Interviewer: Which surface does this nanobody cover on its target, a VapC family toxin from a DPANN-group type II toxin-antitoxin system?

Designer: A patch of helices, strands and a loop, with hydrophobic side chains among charged ones. All structures and binding effects here are computed, not measured.

Interviewer: The target sequence is: MKQKYYLDTCIWRDYYENRSDKFRPLGEWALELLNLIIKNKDEILVSELVIKELGTEYSKGRIKDLFEINGVTILFIPTLQQQRFEAIKLSQKRKVHASDALHAVLARDNKAILVSRDNHFLELLDIVDVKKPEDLI

The starting binder is: EVQLVESGGGLVQPGGSLRLSCAASGGTSEYDSYGWFRQAPGKEREFVAAIDADFDIKAYADSVKGRFTISADNSKNTAYLQMNSLKPEDTAVYYCAKLHFDGGDDWGQGTLVTVSS

Predicted starting complex, target first:
Amino acid sequence: MKQKYYLDTCIWRDYYENRSDKFRPLGEWALELLNLIIKNKDEILVSELVIKELGTEYSKGRIKDLFEINGVTILFIPTLQQQRFEAIKLSQKRKVHASDALHAVLARDNKAILVSRDNHFLELLDIVDVKKPEDLI
Amino acid sequence: EVQLVESGGGLVQPGGSLRLSCAASGGTSEYDSYGWFRQAPGKEREFVAAIDADFDIKAYADSVKGRFTISADNSKNTAYLQMNSLKPEDTAVYYCAKLHFDGGDDWGQGTLVTVSS
Repeated sequence: MKQKYYLDTCIWRDYYENRSDKFRPLGEWALELLNLIIKNKDEILVSELVIKELGTEYSKGRIKDLFEINGVTILFIPTLQQQRFEAIKLSQKRKVHASDALHAVLARDNKAILVSRDNHFLELLDIVDVKKPEDLI
Repeated sequence: EVQLVESGGGLVQPGGSLRLSCAASGGTSEYDSYGWFRQAPGKEREFVAAIDADFDIKAYADSVKGRFTISADNSKNTAYLQMNSLKPEDTAVYYCAKLHFDGGDDWGQGTLVTVSS
């Protein structure tokens, strides 16, 4: 069975910009995850929310380049009204941003691993499987 | 404010093909994401296919992969669903939608597809 990965925006940025902090090669870990996904013929899911978040920092042309990485299968997943409604309720109940809740709901409903470094998802571990790139490689 | 009109439905024999169209008009076109959904009698509406036309990324339900192809023509504000190798279980009313992650979705009224010998 193919594994599905939902990369939040920070993982896309780590990869594209080859980011690091003083002790961690964040971009290299994101690249290694992408290489593993390609090797296993697994799938990456992209929502409208991820596209919008990328669009605040990157042009359409650069986003298009991200989605055209050779060997990567990118699937677009639409956001349904009931998912948006659930995300708002979850955001209020768990006191997380509505966008973080929506990422979690979309990843859960598509049976995907949510790949992120954001500690806000610690409040949502009962809903969705959240992993960092280095924990998957 | 956005109006969606589906067309191209009809009666077709198993193994046949149909091409559905979804023409969008009215309002402002702030987003180029289209979805196709279907609802068979007595069943819940189910996802069929979606496309983000700006980035040409797509998804399909497992039941239609390899047989259906979604596409879009932004110059005509139209999305298409090419349906090949049709089966009786594809019989449904097919709905087009423009999807808005941060607002209400816009839906067409549907076009009936009947696959029967």

Designer: Numbering is sequential along each chain. Replacements are always in the binder, and three-letter names mean target residues unless I say otherwise.

Interviewer: Good or bad for binding: lysine 58 to threonine in CDR2, with phenylalanine 101 to valine in CDR3?

Designer: Neither, as predicted, so the starting design remains the current lead. Position 58 still hydrogen-bonds to Phe76, backbone to backbone. Valine keeps the ring's contacts with Glu48 and Leu49 but loses Lys52, Thr79 and Arg84.

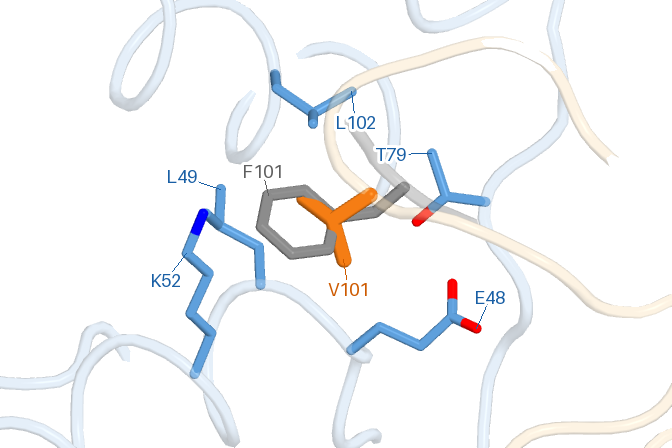
Phenylalanine 101 to valine near Glu48 and Leu49, with the old side chain gray, the new orange and target residues blue. The close-ups each come from a single predicted structure, whose polar contacts are dashed; only those that persist from model to model count as bonds in the text.

Interviewer: How does binding change with phenylalanine 55 and isoleucine 57, both in CDR2, to tryptophan?

Designer: Predicted binding erodes sharply, and no reliable pose emerges. The originals cover a hydrophobic patch including Ile51, Ile63, Phe67 and Phe76, which may lack room for two tryptophans.

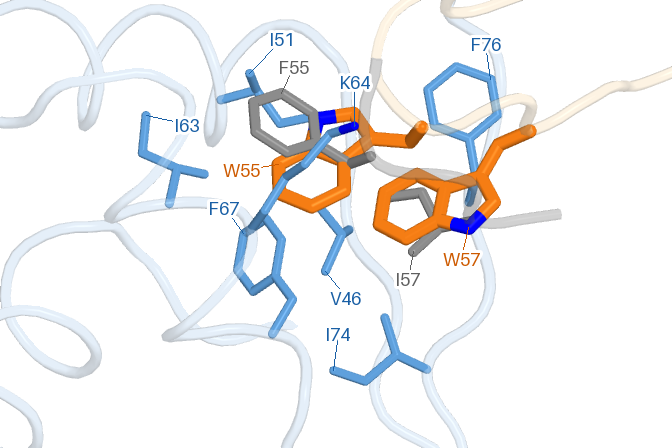
Phenylalanine 55 and isoleucine 57 to tryptophan, near Ile51, Phe67 and Phe76.

Interviewer: Say we engineer isoleucine 57 to valine and, in CDR3, aspartate 105 to glutamate. Gain or loss?

Designer: A predicted loss, with the pose uncertain. Isoleucine rests against Val46, Phe67, Ile74 and Phe76, while the aspartate only grazes Thr79 and Gln81. Valine may underfill the patch, but either replacement could be responsible.

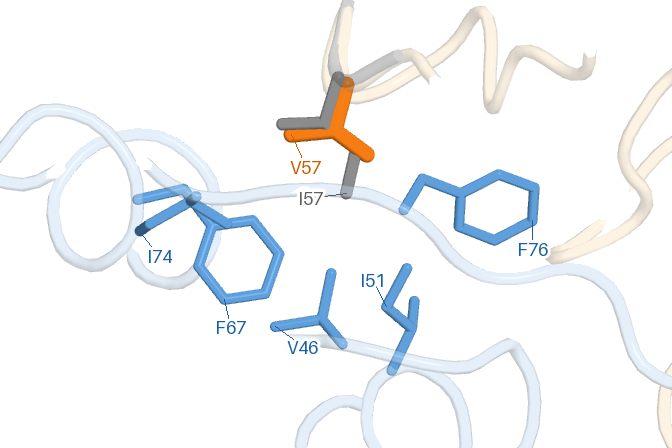
Isoleucine 57 to valine, near Val46, Phe67 and Phe76.

Interviewer: Imagine aspartate 32 to tyrosine in CDR1 and aspartate 52 to serine in CDR2. How would affinity compare?

Designer: Higher in the model, making this the current lead. Position 32 has no lasting contact either way, 52 stays against Phe76, and the binder's Tyr31 gains Ile51. Shedding negative charge beside an aromatic ring may help.

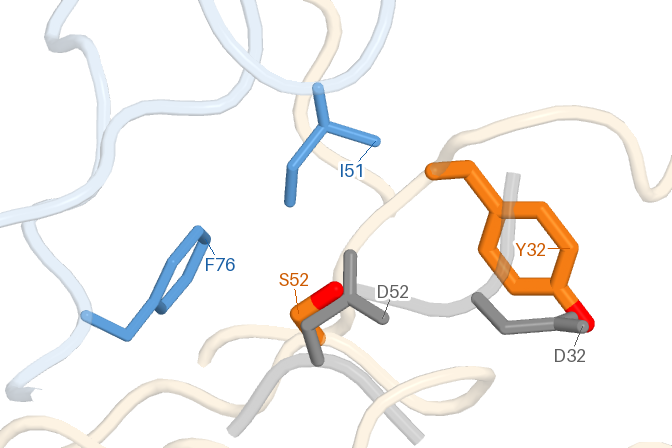
Aspartate 52 to serine and aspartate 32 to tyrosine, with Ile51 and Phe76.

Interviewer: Is serine 29 to threonine in CDR1, with leucine 99 to phenylalanine in CDR3, harmful or helpful?

Designer: Neither, by prediction, so the lead stands. Position 29 loses its faint touch on Lys60. The new ring sits against Pro78, which leucine only brushes, but the binder's Asp105 loses a salt bridge to Arg84, perhaps offsetting that.

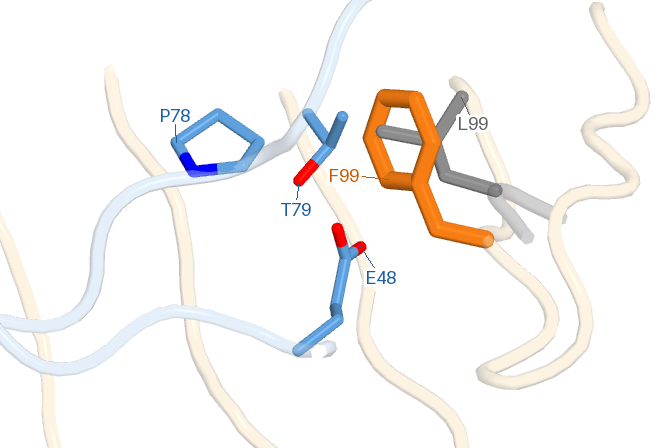
Leucine 99 to phenylalanine, near Pro78 and Thr79.

Interviewer: Lysine 58 to threonine and phenylalanine 101 to valine again, on this lead: good or bad?

Designer: Good, the model says, and both carry forward. The backbone bond to Phe76 persists. Valine gives up Thr79 but now retains Lys52, which also gains a salt bridge from the binder's Asp102. The same pair can evidently fare differently in a new background.

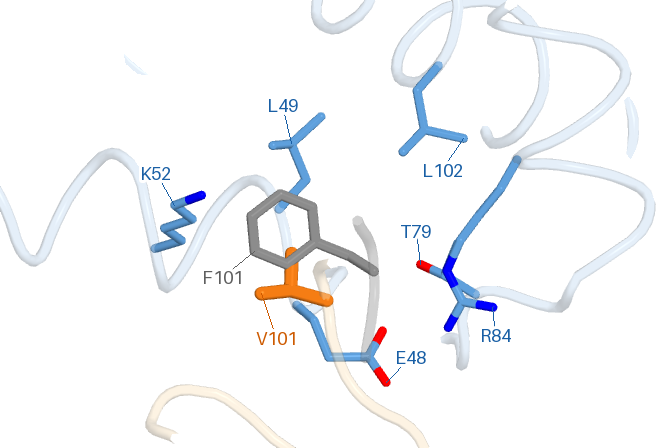
Phenylalanine 101 to valine, near Glu48, Leu49 and Lys52.

Interviewer: What happens with serine 33 to threonine in CDR1, aspartate 54 to glutamate and isoleucine 57 to leucine in CDR2, and glycine 104 to aspartate in CDR3?

Designer: They boost predicted binding and join the lead. Threonine preserves a hydrogen bond to Glu48. Glutamate keeps the Lys60 salt bridge and adds a backbone hydrogen bond to Lys64. Leucine holds Phe67 and Phe76 but loses Val46 and Ile74, and 104 makes no stable contact. No single replacement can claim the credit.

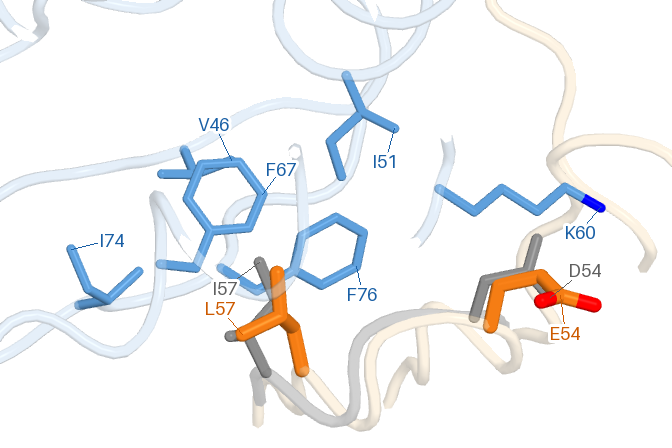
Isoleucine 57 to leucine and aspartate 54 to glutamate, near Lys60, Phe67 and Phe76.

Interviewer: Gain or loss from leucine 99 to lysine and valine 101 to phenylalanine?

Designer: A large predicted loss. Lysine hydrogen-bonds to the Thr79 backbone but brings positive charge close to Arg84. Phenylalanine trades Glu48 for Lys52. Earlier leads tolerate that ring, so I suspect repulsion at 99.

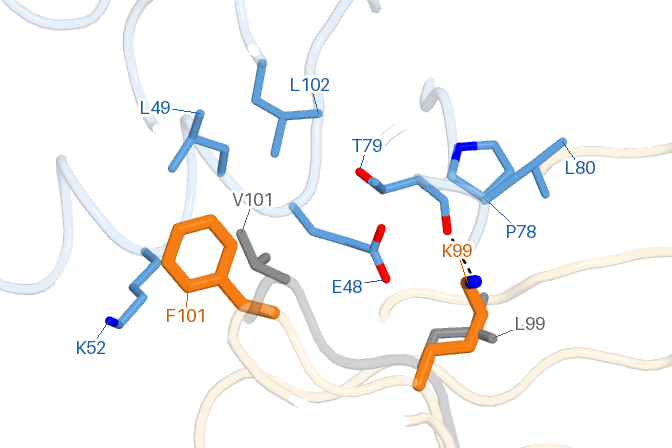
Valine 101 to phenylalanine and leucine 99 to lysine, near Leu49, Lys52 and Thr79.

Interviewer: How would affinity compare with phenylalanine 55 to valine and aspartate 56 to glycine, in CDR2?

Designer: Higher, as computed, and this becomes the lead. Valine keeps Ile51 and Lys64, exchanging Lys60 and Ile63 for Phe67, while the binder's Leu57 reaches Val46. Position 56 stays out of steady contact, though glycine might help the loop settle.

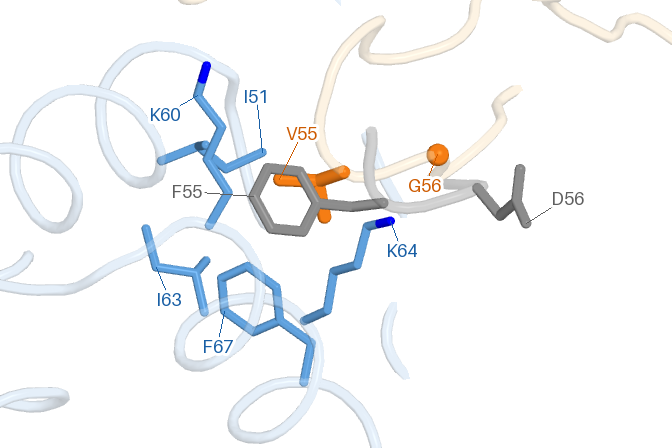
Phenylalanine 55 to valine and aspartate 56 to glycine, near Ile51, Lys64 and Phe67.

Interviewer: Harmful or helpful: tyrosine 31 to isoleucine in CDR1, with valine 101 to lysine?

Designer: Very harmful, the prediction says. Tyrosine lies across Ile51, Lys52 and Lys60, whereas isoleucine holds none of them. The new lysine sits near Lys52, probably repelling it.

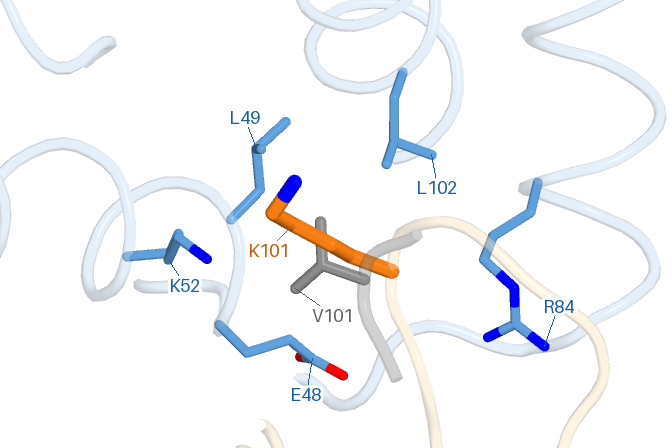
Valine 101 to lysine, near Glu48, Leu49 and Lys52.

Interviewer: Good or bad: glutamate 30 to arginine in CDR1, serine 52 to asparagine, threonine 58 to histidine and aspartate 105 to phenylalanine?

Designer: Very bad for modelled binding. Position 30 loses its salt bridge to Lys60, and 52 its hydrogen bond to Glu48. Position 105 swaps its Arg84 salt bridge for contact with Leu80 and Gln81, though the binder's Asp104 picks up Arg84. Position 58 still only skims Phe76. The lost polar partners plausibly add up.

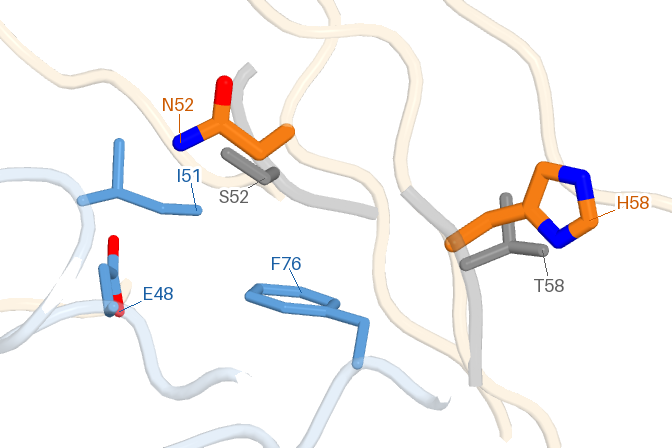
Serine 52 to asparagine and threonine 58 to histidine, near Glu48 and Phe76.

Interviewer: What do threonine 33 to aspartate and, in CDR3, histidine 100 to tryptophan do?

Designer: They badly erode predicted binding, leaving no trustworthy pose. Threonine hydrogen-bonds to Glu48, which would probably repel aspartate. Histidine bonds to Arg84 through its backbone, and tryptophan's bulk could disturb that.

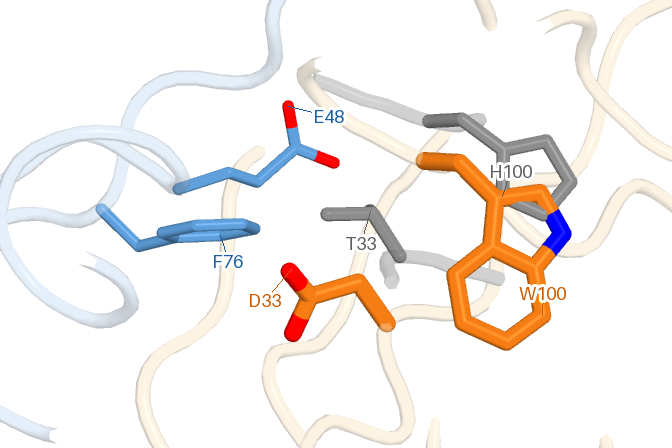
Threonine 33 to aspartate and histidine 100 to tryptophan, with Glu48 and Phe76.

Interviewer: Say we try glutamate 54 to aspartate and valine 101 to phenylalanine. Gain or loss?

Designer: No real predicted change, so neither is kept. Aspartate retains the Lys60 salt bridge but approaches the like-charged Glu48. The ring adds Thr79 and Leu102, while the binder's Asp102 loses Lys52, so the effects may cancel.

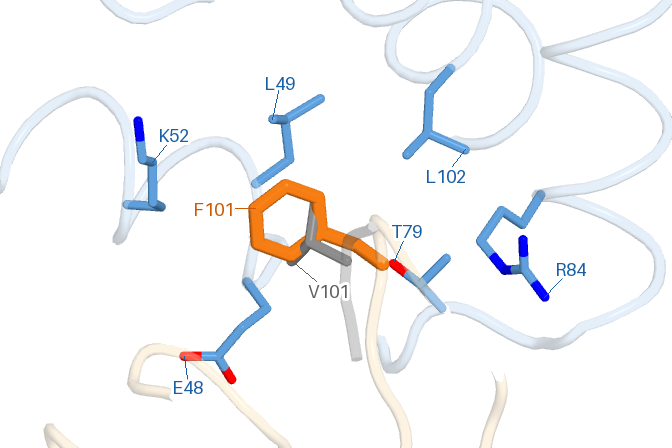
Valine 101 to phenylalanine, near Lys52, Thr79 and Leu102.

Interviewer: Imagine threonine 58 and leucine 99 both to methionine. How would affinity compare?

Designer: Comparable in the model, and the lead is unchanged. Before and after, 58 only brushes Phe76, and 99 only skims the loop around Pro78.

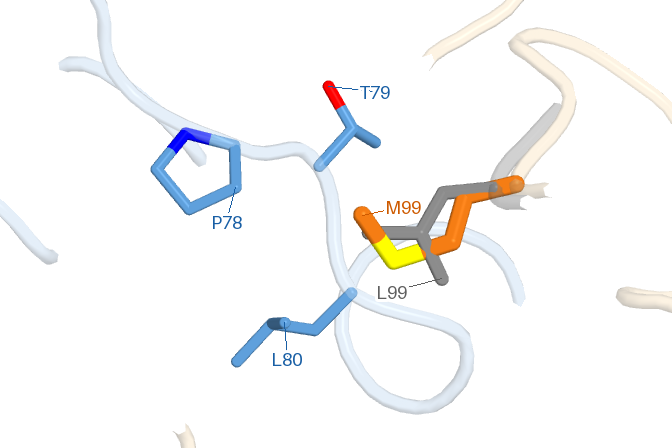
Leucine 99 to methionine, near Pro78, Thr79 and Leu80.

Interviewer: Is tyrosine 31 to glutamate, with histidine 100 to glutamate, harmful or helpful?

Designer: Harmful, by prediction. Position 31 forms a salt bridge with Lys60 but abandons Ile51 and Lys52, and the binder's Glu30 and Glu54 lose their own bridges to Lys60. The new charge seems merely to displace them. Position 100 keeps its backbone bond.

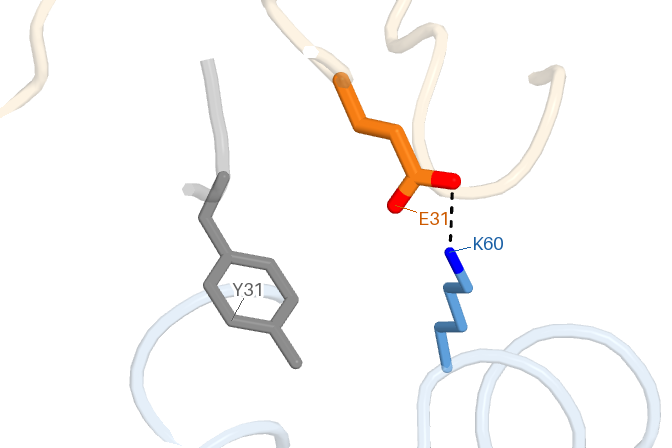
Tyrosine 31 to glutamate beside Lys60, with the old binder laid onto the new pose.

Interviewer: Good or bad: glutamate 54 to aspartate plus, in CDR3, leucine 99 to methionine, histidine 100 to threonine and glycine 103 to arginine?

Designer: Good, as predicted, giving a new lead. Position 54 still pairs with Lys60 despite nearing Glu48, 99 stays peripheral, and 100 and 103 keep their backbone bonds to Arg84. The binder's Tyr31 adds Gly55, but these contacts hardly explain the gain.

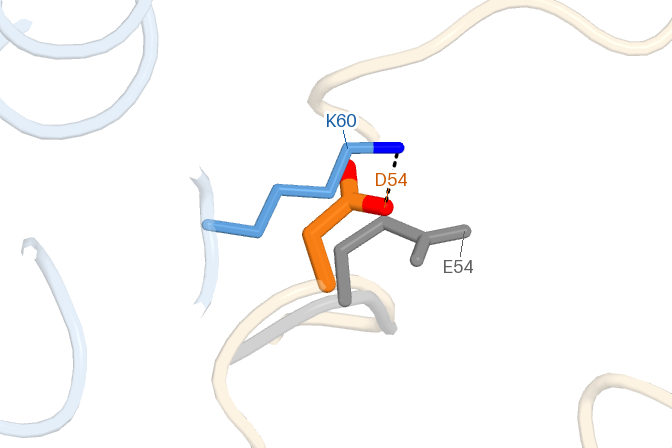
Glutamate 54 to aspartate, beside Lys60.

Interviewer: How does binding change with threonine 33 to arginine and aspartate 54 to glutamate?

Designer: It erodes severely in the prediction, with no dependable pose. Earlier leads accept glutamate at 54, pairing it with Lys60, so arginine is the likelier cause. It may not fit where threonine meets Glu48 and Phe76.

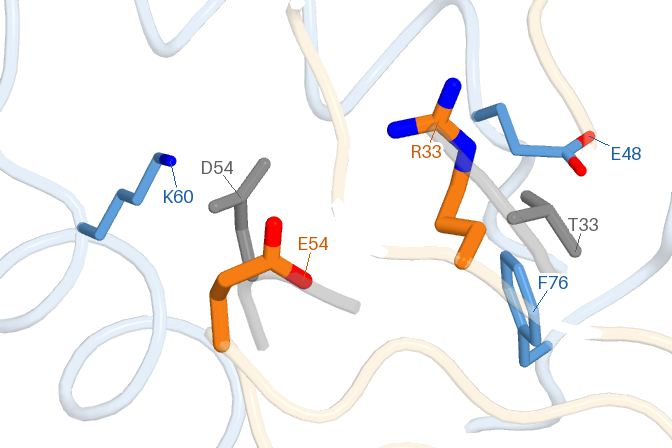
Threonine 33 to arginine and aspartate 54 to glutamate, near Glu48, Lys60 and Phe76.

Interviewer: Which design comes out best?

Designer: The lead from the round that introduces arginine 103. Its modelled pose is confident, and its predicted binding is far better than the starting design's.

Its sequence is: EVQLVESGGGLVQPGGSLRLSCAASGGTSEYYTYGWFRQAPGKEREFVAAISADVGLTAYADSVKGRFTISADNSKNTAYLQMNSLKPEDTAVYYCAKMTVDRDDDWGQGTLVTVSS

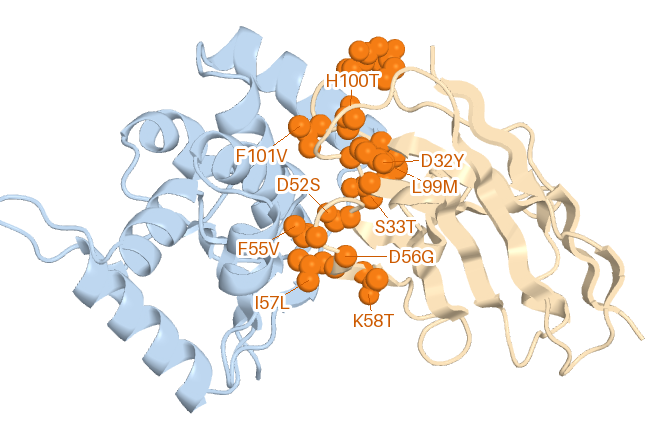
The final complex, with the target pale blue, the binder pale orange and side chains that differ from the start as orange spheres.

Interviewer: What does this target want from a binder?

Designer: The predictions favor small hydroxyl side chains at binder positions 33 and 52, bonding to Glu48 beside Phe76, and tyrosine at 31 across Ile51 and Lys52. Valine at 55 and leucine at 57 suit the hydrophobic patch, and valine at 101 suits Leu49. The framework phenylalanines at 37 and 47, never varied, cover Leu80 and Pro78. Acidic residues at 30 and 54 pair with Lys60, at 102 with Lys52, and at 105 with Arg84.

The predictions disfavor charge at 33, lysine at 99 or 101, losing the ring at 31, and paired tryptophans at 55 and 57. Every round combines replacements, so these preferences for single positions remain inferences.